Side-chain requirements of a minibinder against an AhpC/TSA family protein

A protein surface that mixes aromatic and charged side chains poses a double problem: a binder must shield the rings from water without leaving the neighbouring charges buried and unpaired. The site considered here, on an AhpC/TSA family protein from Gammaproteobacteria, is such a surface. All structures and binding effects described below are computed, and however reasonable they appear, none has been measured.

The target sequence is: MQLFKDLRNRFLFAVFVMFFALPVQAKDAYALPEFTQKSAQEWLNSKPLTKKDLLGKVTLVDFWTFDCWNCYRSFPWLHGVENKYKSKGFQIIGIHSPEFDHEKIHANIKAKIKQFKITNPVMVDNDMGYWRAMNNRYWPAYYIVDKKGRVRANYIGETHKNTAQANQIEATIEKLLAEK

The starting minibinder, of 71 residues, is: EEVFEFGTPRDFIRAYEYYKSRGLSLAEIGERIFEVIGEEDAEKILKVVFEEEPYYKLFKKLLKLYKEARR

Structure prediction before any mutation:
């Protein structure tokens, strides 16, 4: 398992993971799994949501955790996406799936949501149930859900404005907003 | 030479353990890590992203050494 002594091997591992996460084409669409937490205590910035509440909107489902540095570095882009598309029927739903035990504490999650200026709904996924239901493997991960509640694409990893991945995600959002 | 990417606290822990096993001093470890992260990004991480307690204190200590060396 020793990866070797050069930069290329570490970056190739990261790139290799990206190749397994290629965007899903239209024929691979699948129904978004139902949210696994139903109590108000597990939802922040909103009442509990269901899949039915997403119908008619384009939704980005954002898997994150508050000590995720890649997630933190992506927030400027993600806030920009929300601001750009919110009035057009776009929304973000955050899924906070912890990496560490201190990330499971609701008071810590609430404080970080406030600190990071996150105003979108967030489901607390402390048992990792939604992580498993979505077969997610990475932080951050972004799943783009169409107006009929179907996952049409997914993207993995730190994202910055004006990068290839940012452009692909935004193009997908625009395409799905124009459907119907 | 190992090159690390720092996307989570666990990456920091792995890099620290690797360099420690290679006999580097704390100052040398800080140099290797923070040349990649960058001082500005490291300061933001320290101030705005909470970290697991033993690694948080270690991160802070190494960043202090890195900053002192660059004076």
């Amino acid at each position: 398992m020793q990866l070797f002594k050069d930069l290329r091997n570490r970056f190739l591992f990261a790139v290799f993971v990206m190749f397994f996460a290629l965007p899903v084409q239209a024929k691979d669409a699948y129904a978004l799994p139902e949210f696994t937490q139903k109590s108000a205590q597990e939802w922040l910035n909103s009442k509990p949501l269901t899949k039915k509440d997403l119908l008619g909107k384009v939704t980005l489902v954002d898997f994150w955790t508050f000590d995720c540095w890649n997630c933190y570095r992506s927030f400027p882009w993600l806030h920009g996406v929300e601001n750009k598309y919110k009035s057009k029927g776009f929304q973000i739903i955050g899924i906070h799936s912890p990496e560490f035990d201190h990330e499971k504490i609701h008071a810590n999650i609430k404080a970080k949501i406030k600190q990071f200026k996150i105003t979108n709904p967030v489901m607390v996924d402390n048992d990792m149930g939604y992580w498993r239901a979505m077969n997610n493997r990475y932080w951050p991960a972004y799943y783009i859900v169409d107006k009929k509640g179907r996952v049409r694409a997914n993207y993995i990893g730190e994202t910055h404005k004006n990068t290839a991945q940012a452009n692909q995600i935004e193009a997908t959002i625009e395409k799905l907003l124009a459907e119907k | 030479e190992e090159v690390f990417e720092f996307g989570t606290p666990r990456d920091f822990i792995r890099a620290y353990e690797y360099y420690k096993s290679r006999g580097l001093s704390l100052a040398e470890i800080g140099e290797r890590i923070f040349e990649v992260i960058g001082e500005e990004d490291a300061e933001k991480i320290l101030k705005v992203v909470f970290e697991e307690e033993p690694y948080y204190k270690l991160f802070k200590k190494l960043l202090k050494l890195y900053k002192e060396a660059r004076r």

At the outset, binder residues F6, P9, F12, I45 and F59 surround target W69, while binder R10 and D41 form salt bridges with target E99 and R73, respectively. Each design makes one substitution in the template, meaning the best-ranked sequence up to that point.

The first substitution, V49G, removes a loop side chain that only grazes target D67, W69 and K112. The design ranks higher and becomes the template. Glycine stays marginally in contact with D67 and K112, and binder T8 and Y55 now reach target E99 and D67, although the D41 salt bridge is lost. A more flexible loop may let the surrounding residues settle against the target.

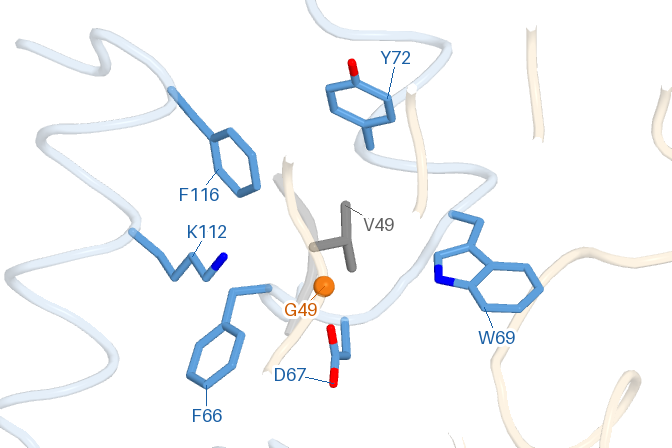
V49G near target D67, W69 and K112, with the old side chain in gray, the new residue in orange and target residues in blue. In every panel, a dashed line is a polar contact in that particular model; the text follows the consensus of the predictions, so the two can differ.

E53P places proline at a loop position where glutamate rests against target H102. It is predicted to be deleterious. Proline keeps that contact and binder G49 gains a backbone hydrogen bond to target K112, but binder Y55 no longer lies against target D67. The stiffer loop perhaps displaces the start of helix 4.

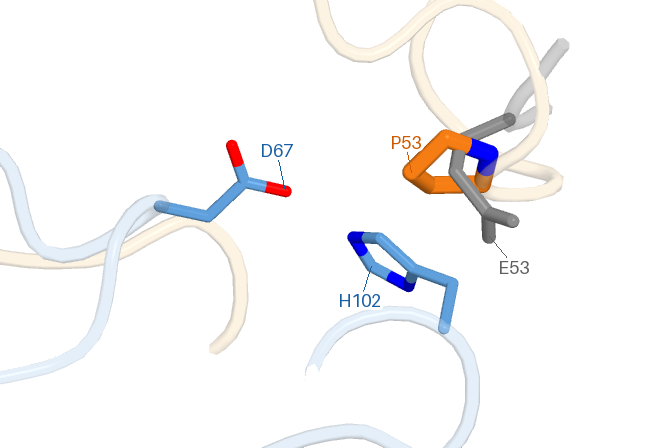
E53P with target D67 and H102.

In helix 3, I45L moves the branch point of a side chain that touches target W69. This design ranks lower. Leucine still meets W69, but binder F50 trades target H102 and N108 for W69, and binder Y55 loses its hydrogen bond to target D67. In this template, the cost seems to lie in rearranged neighbours.

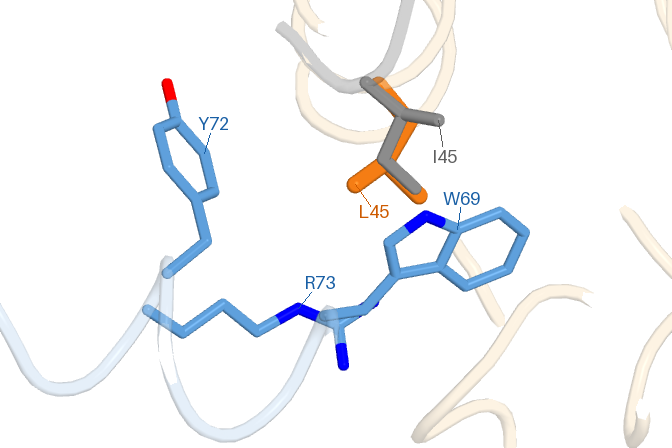
I45L beside target W69, Y72 and R73.

E53Q converts the glutamate lying against target H102 into its neutral amide. The design is predicted to bind more tightly, and the substitution joins V49G in the template. Glutamine retains the contact and adds a hydrogen bond to H102. An amide can both donate and accept hydrogen bonds, which may suit the histidine, and removing a negative charge near target D67 could also help.

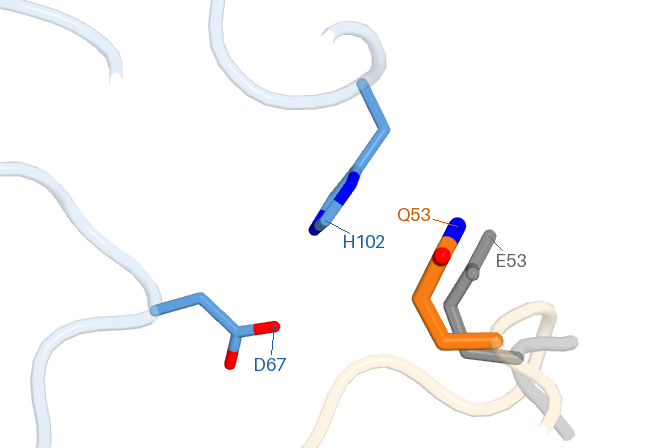
E53Q with target D67 and H102, the old binder superimposed on the new pose.

T8Y puts an aromatic ring in the loop before helix 1, where threonine contacts target E99. The result ranks below the template. Tyrosine reaches target C68 and W139 instead and hydrogen-bonds to the W139 backbone, while binder R10 parts from target F100. The new interactions apparently do not repay those surrendered at E99 and F100.

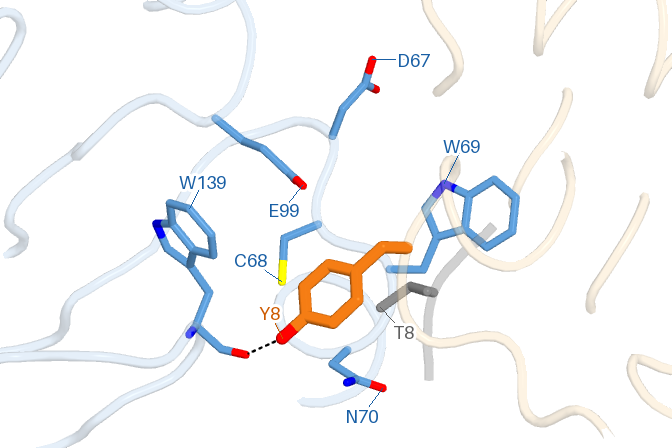
T8Y among target C68, E99 and W139.

Binder Y55, in helix 4, hydrogen-bonds to target D67 and lies against both D67 and W69. With Y55H, the binder is predicted to bind more weakly. Histidine scarcely reaches D67, and binder K44 leaves target Y72. Binder Y56 takes over the bond to D67 and binder R10 bonds to the backbone of target E99, but neither seems to make up for the shorter ring's lost cover of W69.

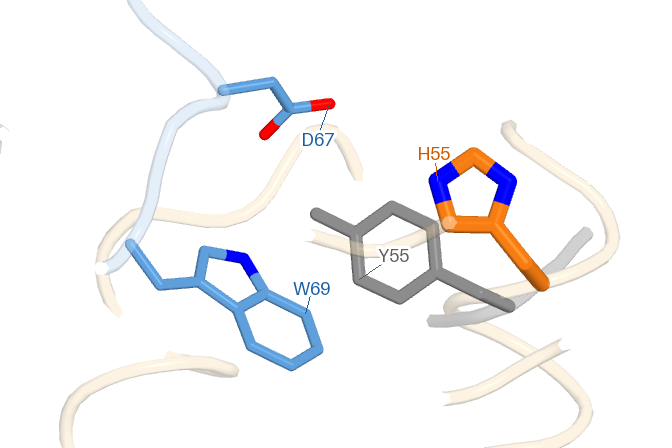
Y55H with target D67 and W69.

G7R adds a long, cationic side chain to a loop glycine whose backbone hydrogen-bonds to the backbone of target W69 and N70. The design ranks far lower. Those bonds persist and arginine touches N70, while binder K44 loses target Y72. The contacts do not explain so large a penalty, though this close backbone approach may require a conformation that only glycine adopts easily.

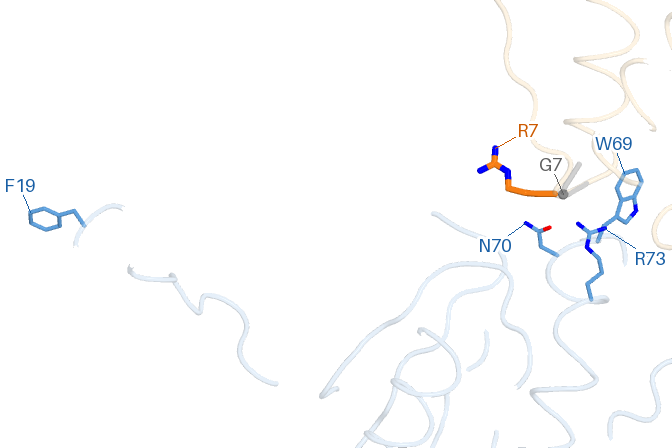
G7R near target W69, N70 and R73.

F50L substitutes an aliphatic group for the loop phenylalanine nestled among target F66, H102, N108 and K112. Weaker binding is predicted. Leucine keeps all of these partners except N108, and binder V48 gains target Q115. The larger, flat ring probably fills this space more completely.

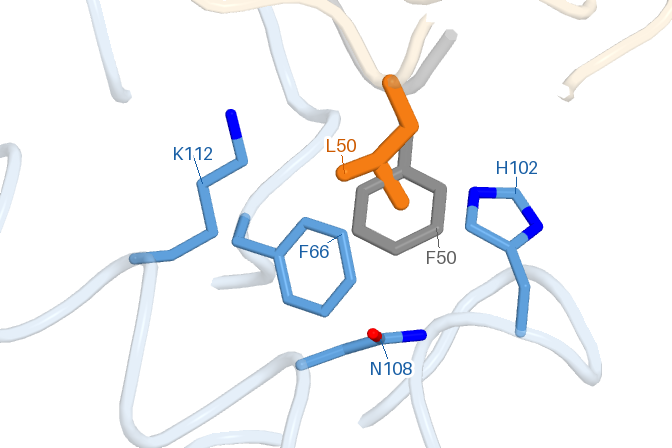
F50L among target F66, H102, N108 and K112, the old binder overlaid on the new pose.

At the start of helix 1, P9G removes a ring that sits against target D67, W69 and F100. The substitution is predicted to be strongly deleterious. No reliable bound arrangement emerges, so the new contacts are unknown. Glycine plausibly sacrifices both nonpolar surface and backbone rigidity.

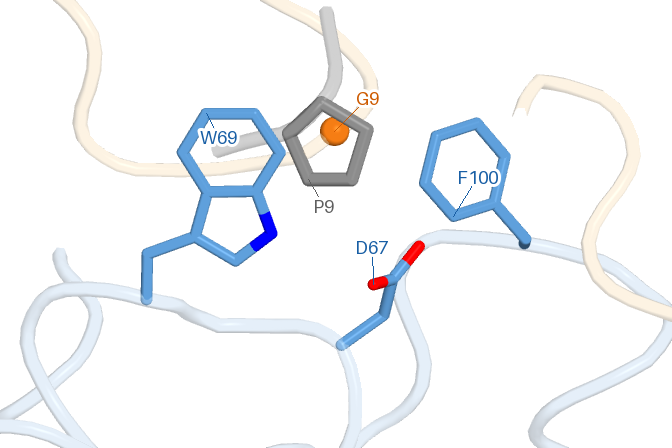
P9G with target D67, W69 and F100.

F59W enlarges a helix 4 ring that contacts target W69. This design falls far below the template in rank. The new indole still touches W69, but binder F6 no longer does, suggesting that the cluster has little room for extra bulk here.

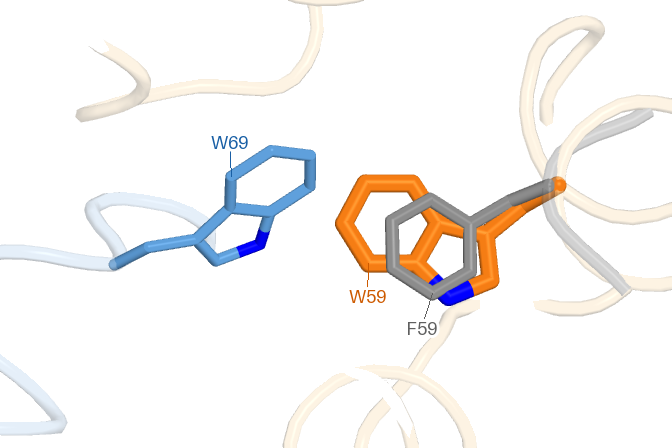
F59W beside target W69.

E5F replaces a loop glutamate that has no persistent contact with the target. It ranks lower. Phenylalanine finds no lasting partner either, and the binder shifts on the target. No particular contact accounts for the result.

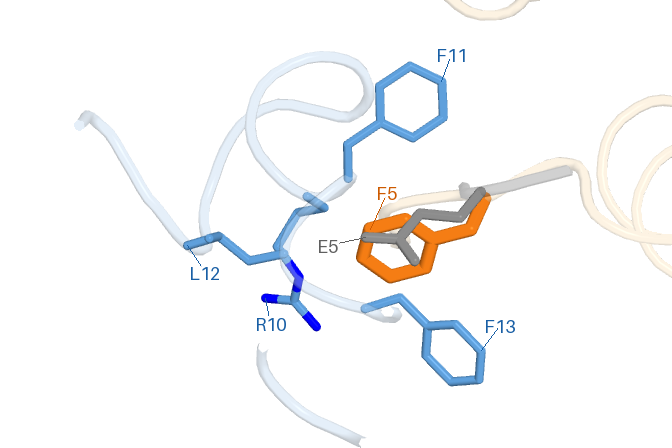
E5F with target R10, F11, L12 and F13, the old binder superimposed on the new pose.

I45L is next made in the template containing Q53, where isoleucine again contacts target W69. Here it is predicted to be beneficial, and it is carried forward. Leucine spans target W69 and Y72, binder K44 gives up Y72, and binder T8 gains a hydrogen bond to target E99. The two templates given this substitution differ only by E53Q, so the value of leucine appears to depend on how the nearby loop is seated.

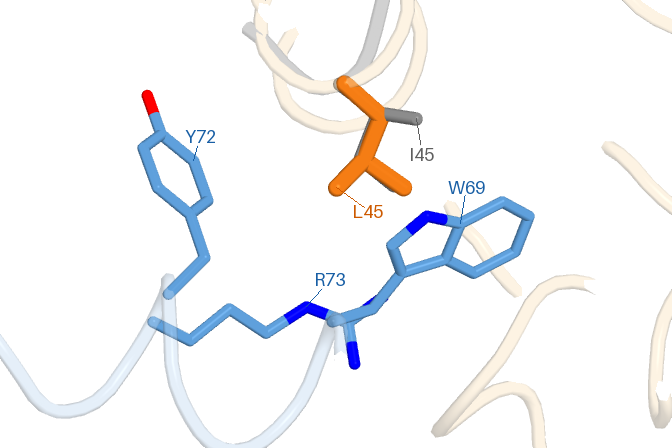
I45L in the Q53 template, with target W69, Y72 and R73.

Q53P introduces proline where glutamine now leans on target H102. The binder is predicted to bind much more weakly. Proline makes no stable contact, binder F50 exchanges target F66 and H102 for W69, and the T8 hydrogen bond disappears, although binder E51 reaches H102. As with E53P, a constrained backbone probably disturbs the residues around it.

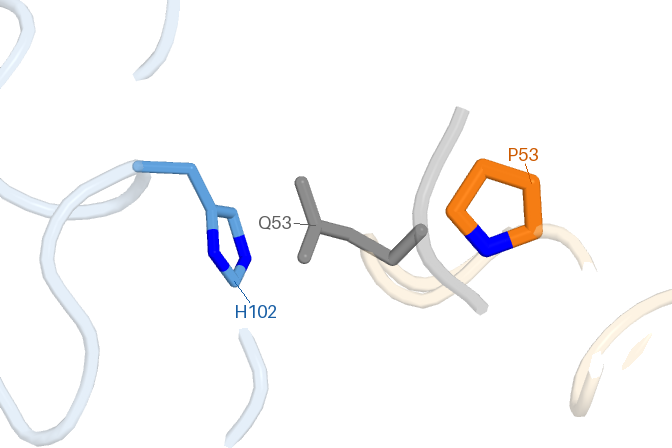
Q53P near target H102.

D41E adds a methylene to the helix 3 aspartate, which in the current template again pairs with target R73. The design ranks lower. The salt bridge survives, so the contacts offer no explanation, though a longer side chain may cost more to hold in place.

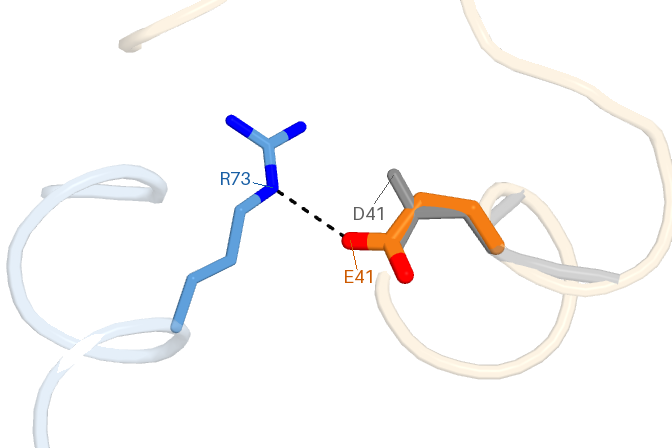
D41E with target R73, the old binder overlaid on the new pose.

P9W sets a bulky indole where proline meets target D67, W69 and F100. The predicted effect is deleterious. Tryptophan keeps these partners, binder I13 and I37 reach target F100 and W69, and binder V48 gains a backbone hydrogen bond to target Q115. However, binder T8 loses target E99, and binder F50 loses target F66 and H102. Local gains seem to come at the expense of fit elsewhere.

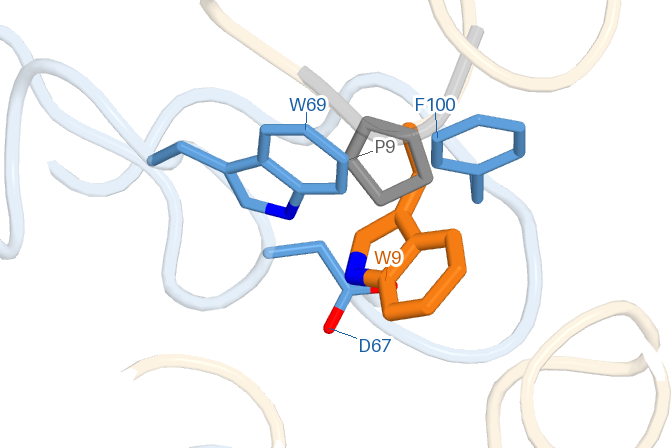
P9W among target D67, W69 and F100.

K47L removes the charge from a helix 3 residue that only brushes target Q115. It is predicted to be neutral, and the template is unchanged. Leucine is equally peripheral, although binder F50 loses contact with target K112. This position probably contributes little to the interface.

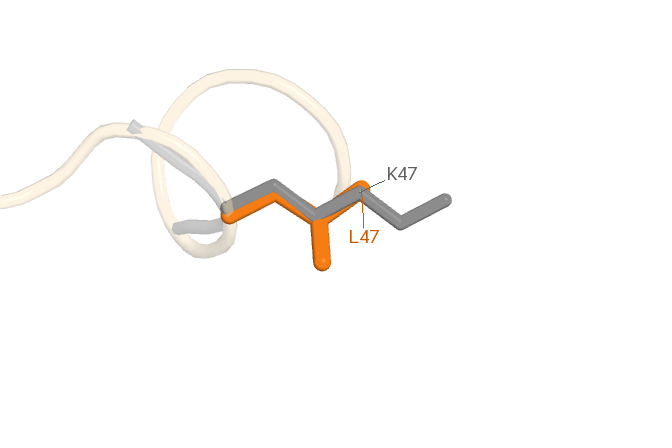
K47L, the old binder superimposed on the new pose, with no target residue near enough to draw.

In helix 1, F12K exchanges a ring lying against target W69 for a charged chain. The design ranks far lower. The binder can no longer be placed on the target with confidence, plausibly because lysine both removes aromatic surface and brings a charge into a nonpolar cluster.

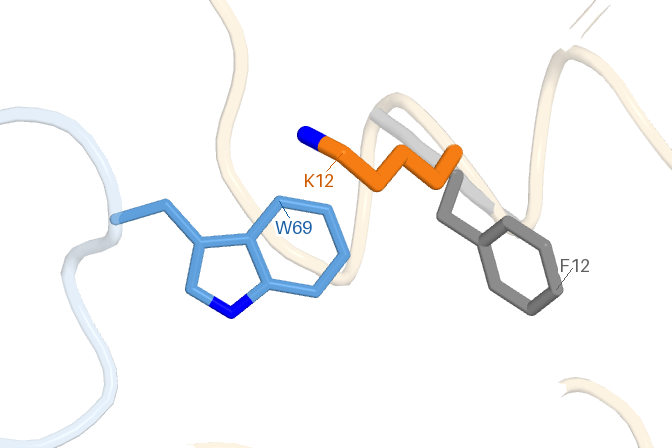
F12K beside target W69, the variant laid onto the template's pose.

The best design overall is V49G/E53Q/I45L, which ranks far higher than the starting binder and has a confidently predicted interface. Its sequence is: EEVFEFGTPRDFIRAYEYYKSRGLSLAEIGERIFEVIGEEDAEKLLKVGFEEQPYYKLFKKLLKLYKEARR

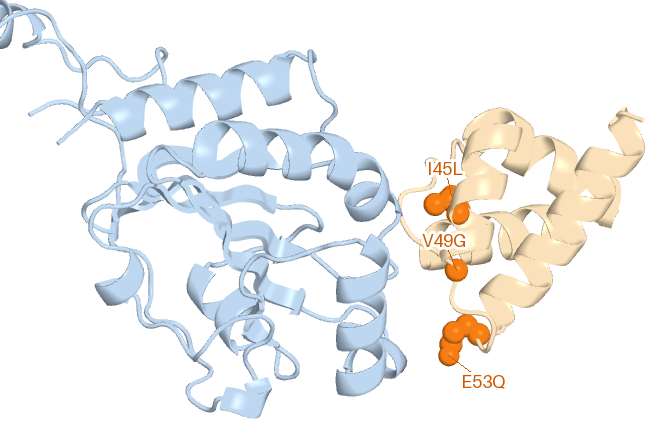
The whole final complex, with the target in pale blue, the binder in pale orange and the side chains that differ from the start as orange spheres.

The predictions favor a binder that encloses target W69 with closely fitted nonpolar and aromatic side chains: F6, P9, F12, L45, Y55 and F59. Beside this cluster, they favor glycine at binder position 7 for backbone pairing with target W69 and N70, and phenylalanine at 50 against target F66, H102, N108 and K112. Binder V48, which was never varied, covers target Y72, Q115 and F116. Among the polar groups, binder T8 and R10 engage target E99, binder D41 pairs with target R73, and binder Y55 hydrogen-bonds to target D67.

In the loop after helix 3, glycine is preferred at 49 and a neutral amide at 53, and leucine at 45 is favored only once that amide is present. The predictions argue against proline at 53, charge at 7 or 12, added bulk at 8, 9, 41 or 59, and smaller residues at 9, 50 or 55. Hydrophobic substitutions at the peripheral positions 5 and 47 bring no predicted gain, and new contacts elsewhere should be weighed against those they displace.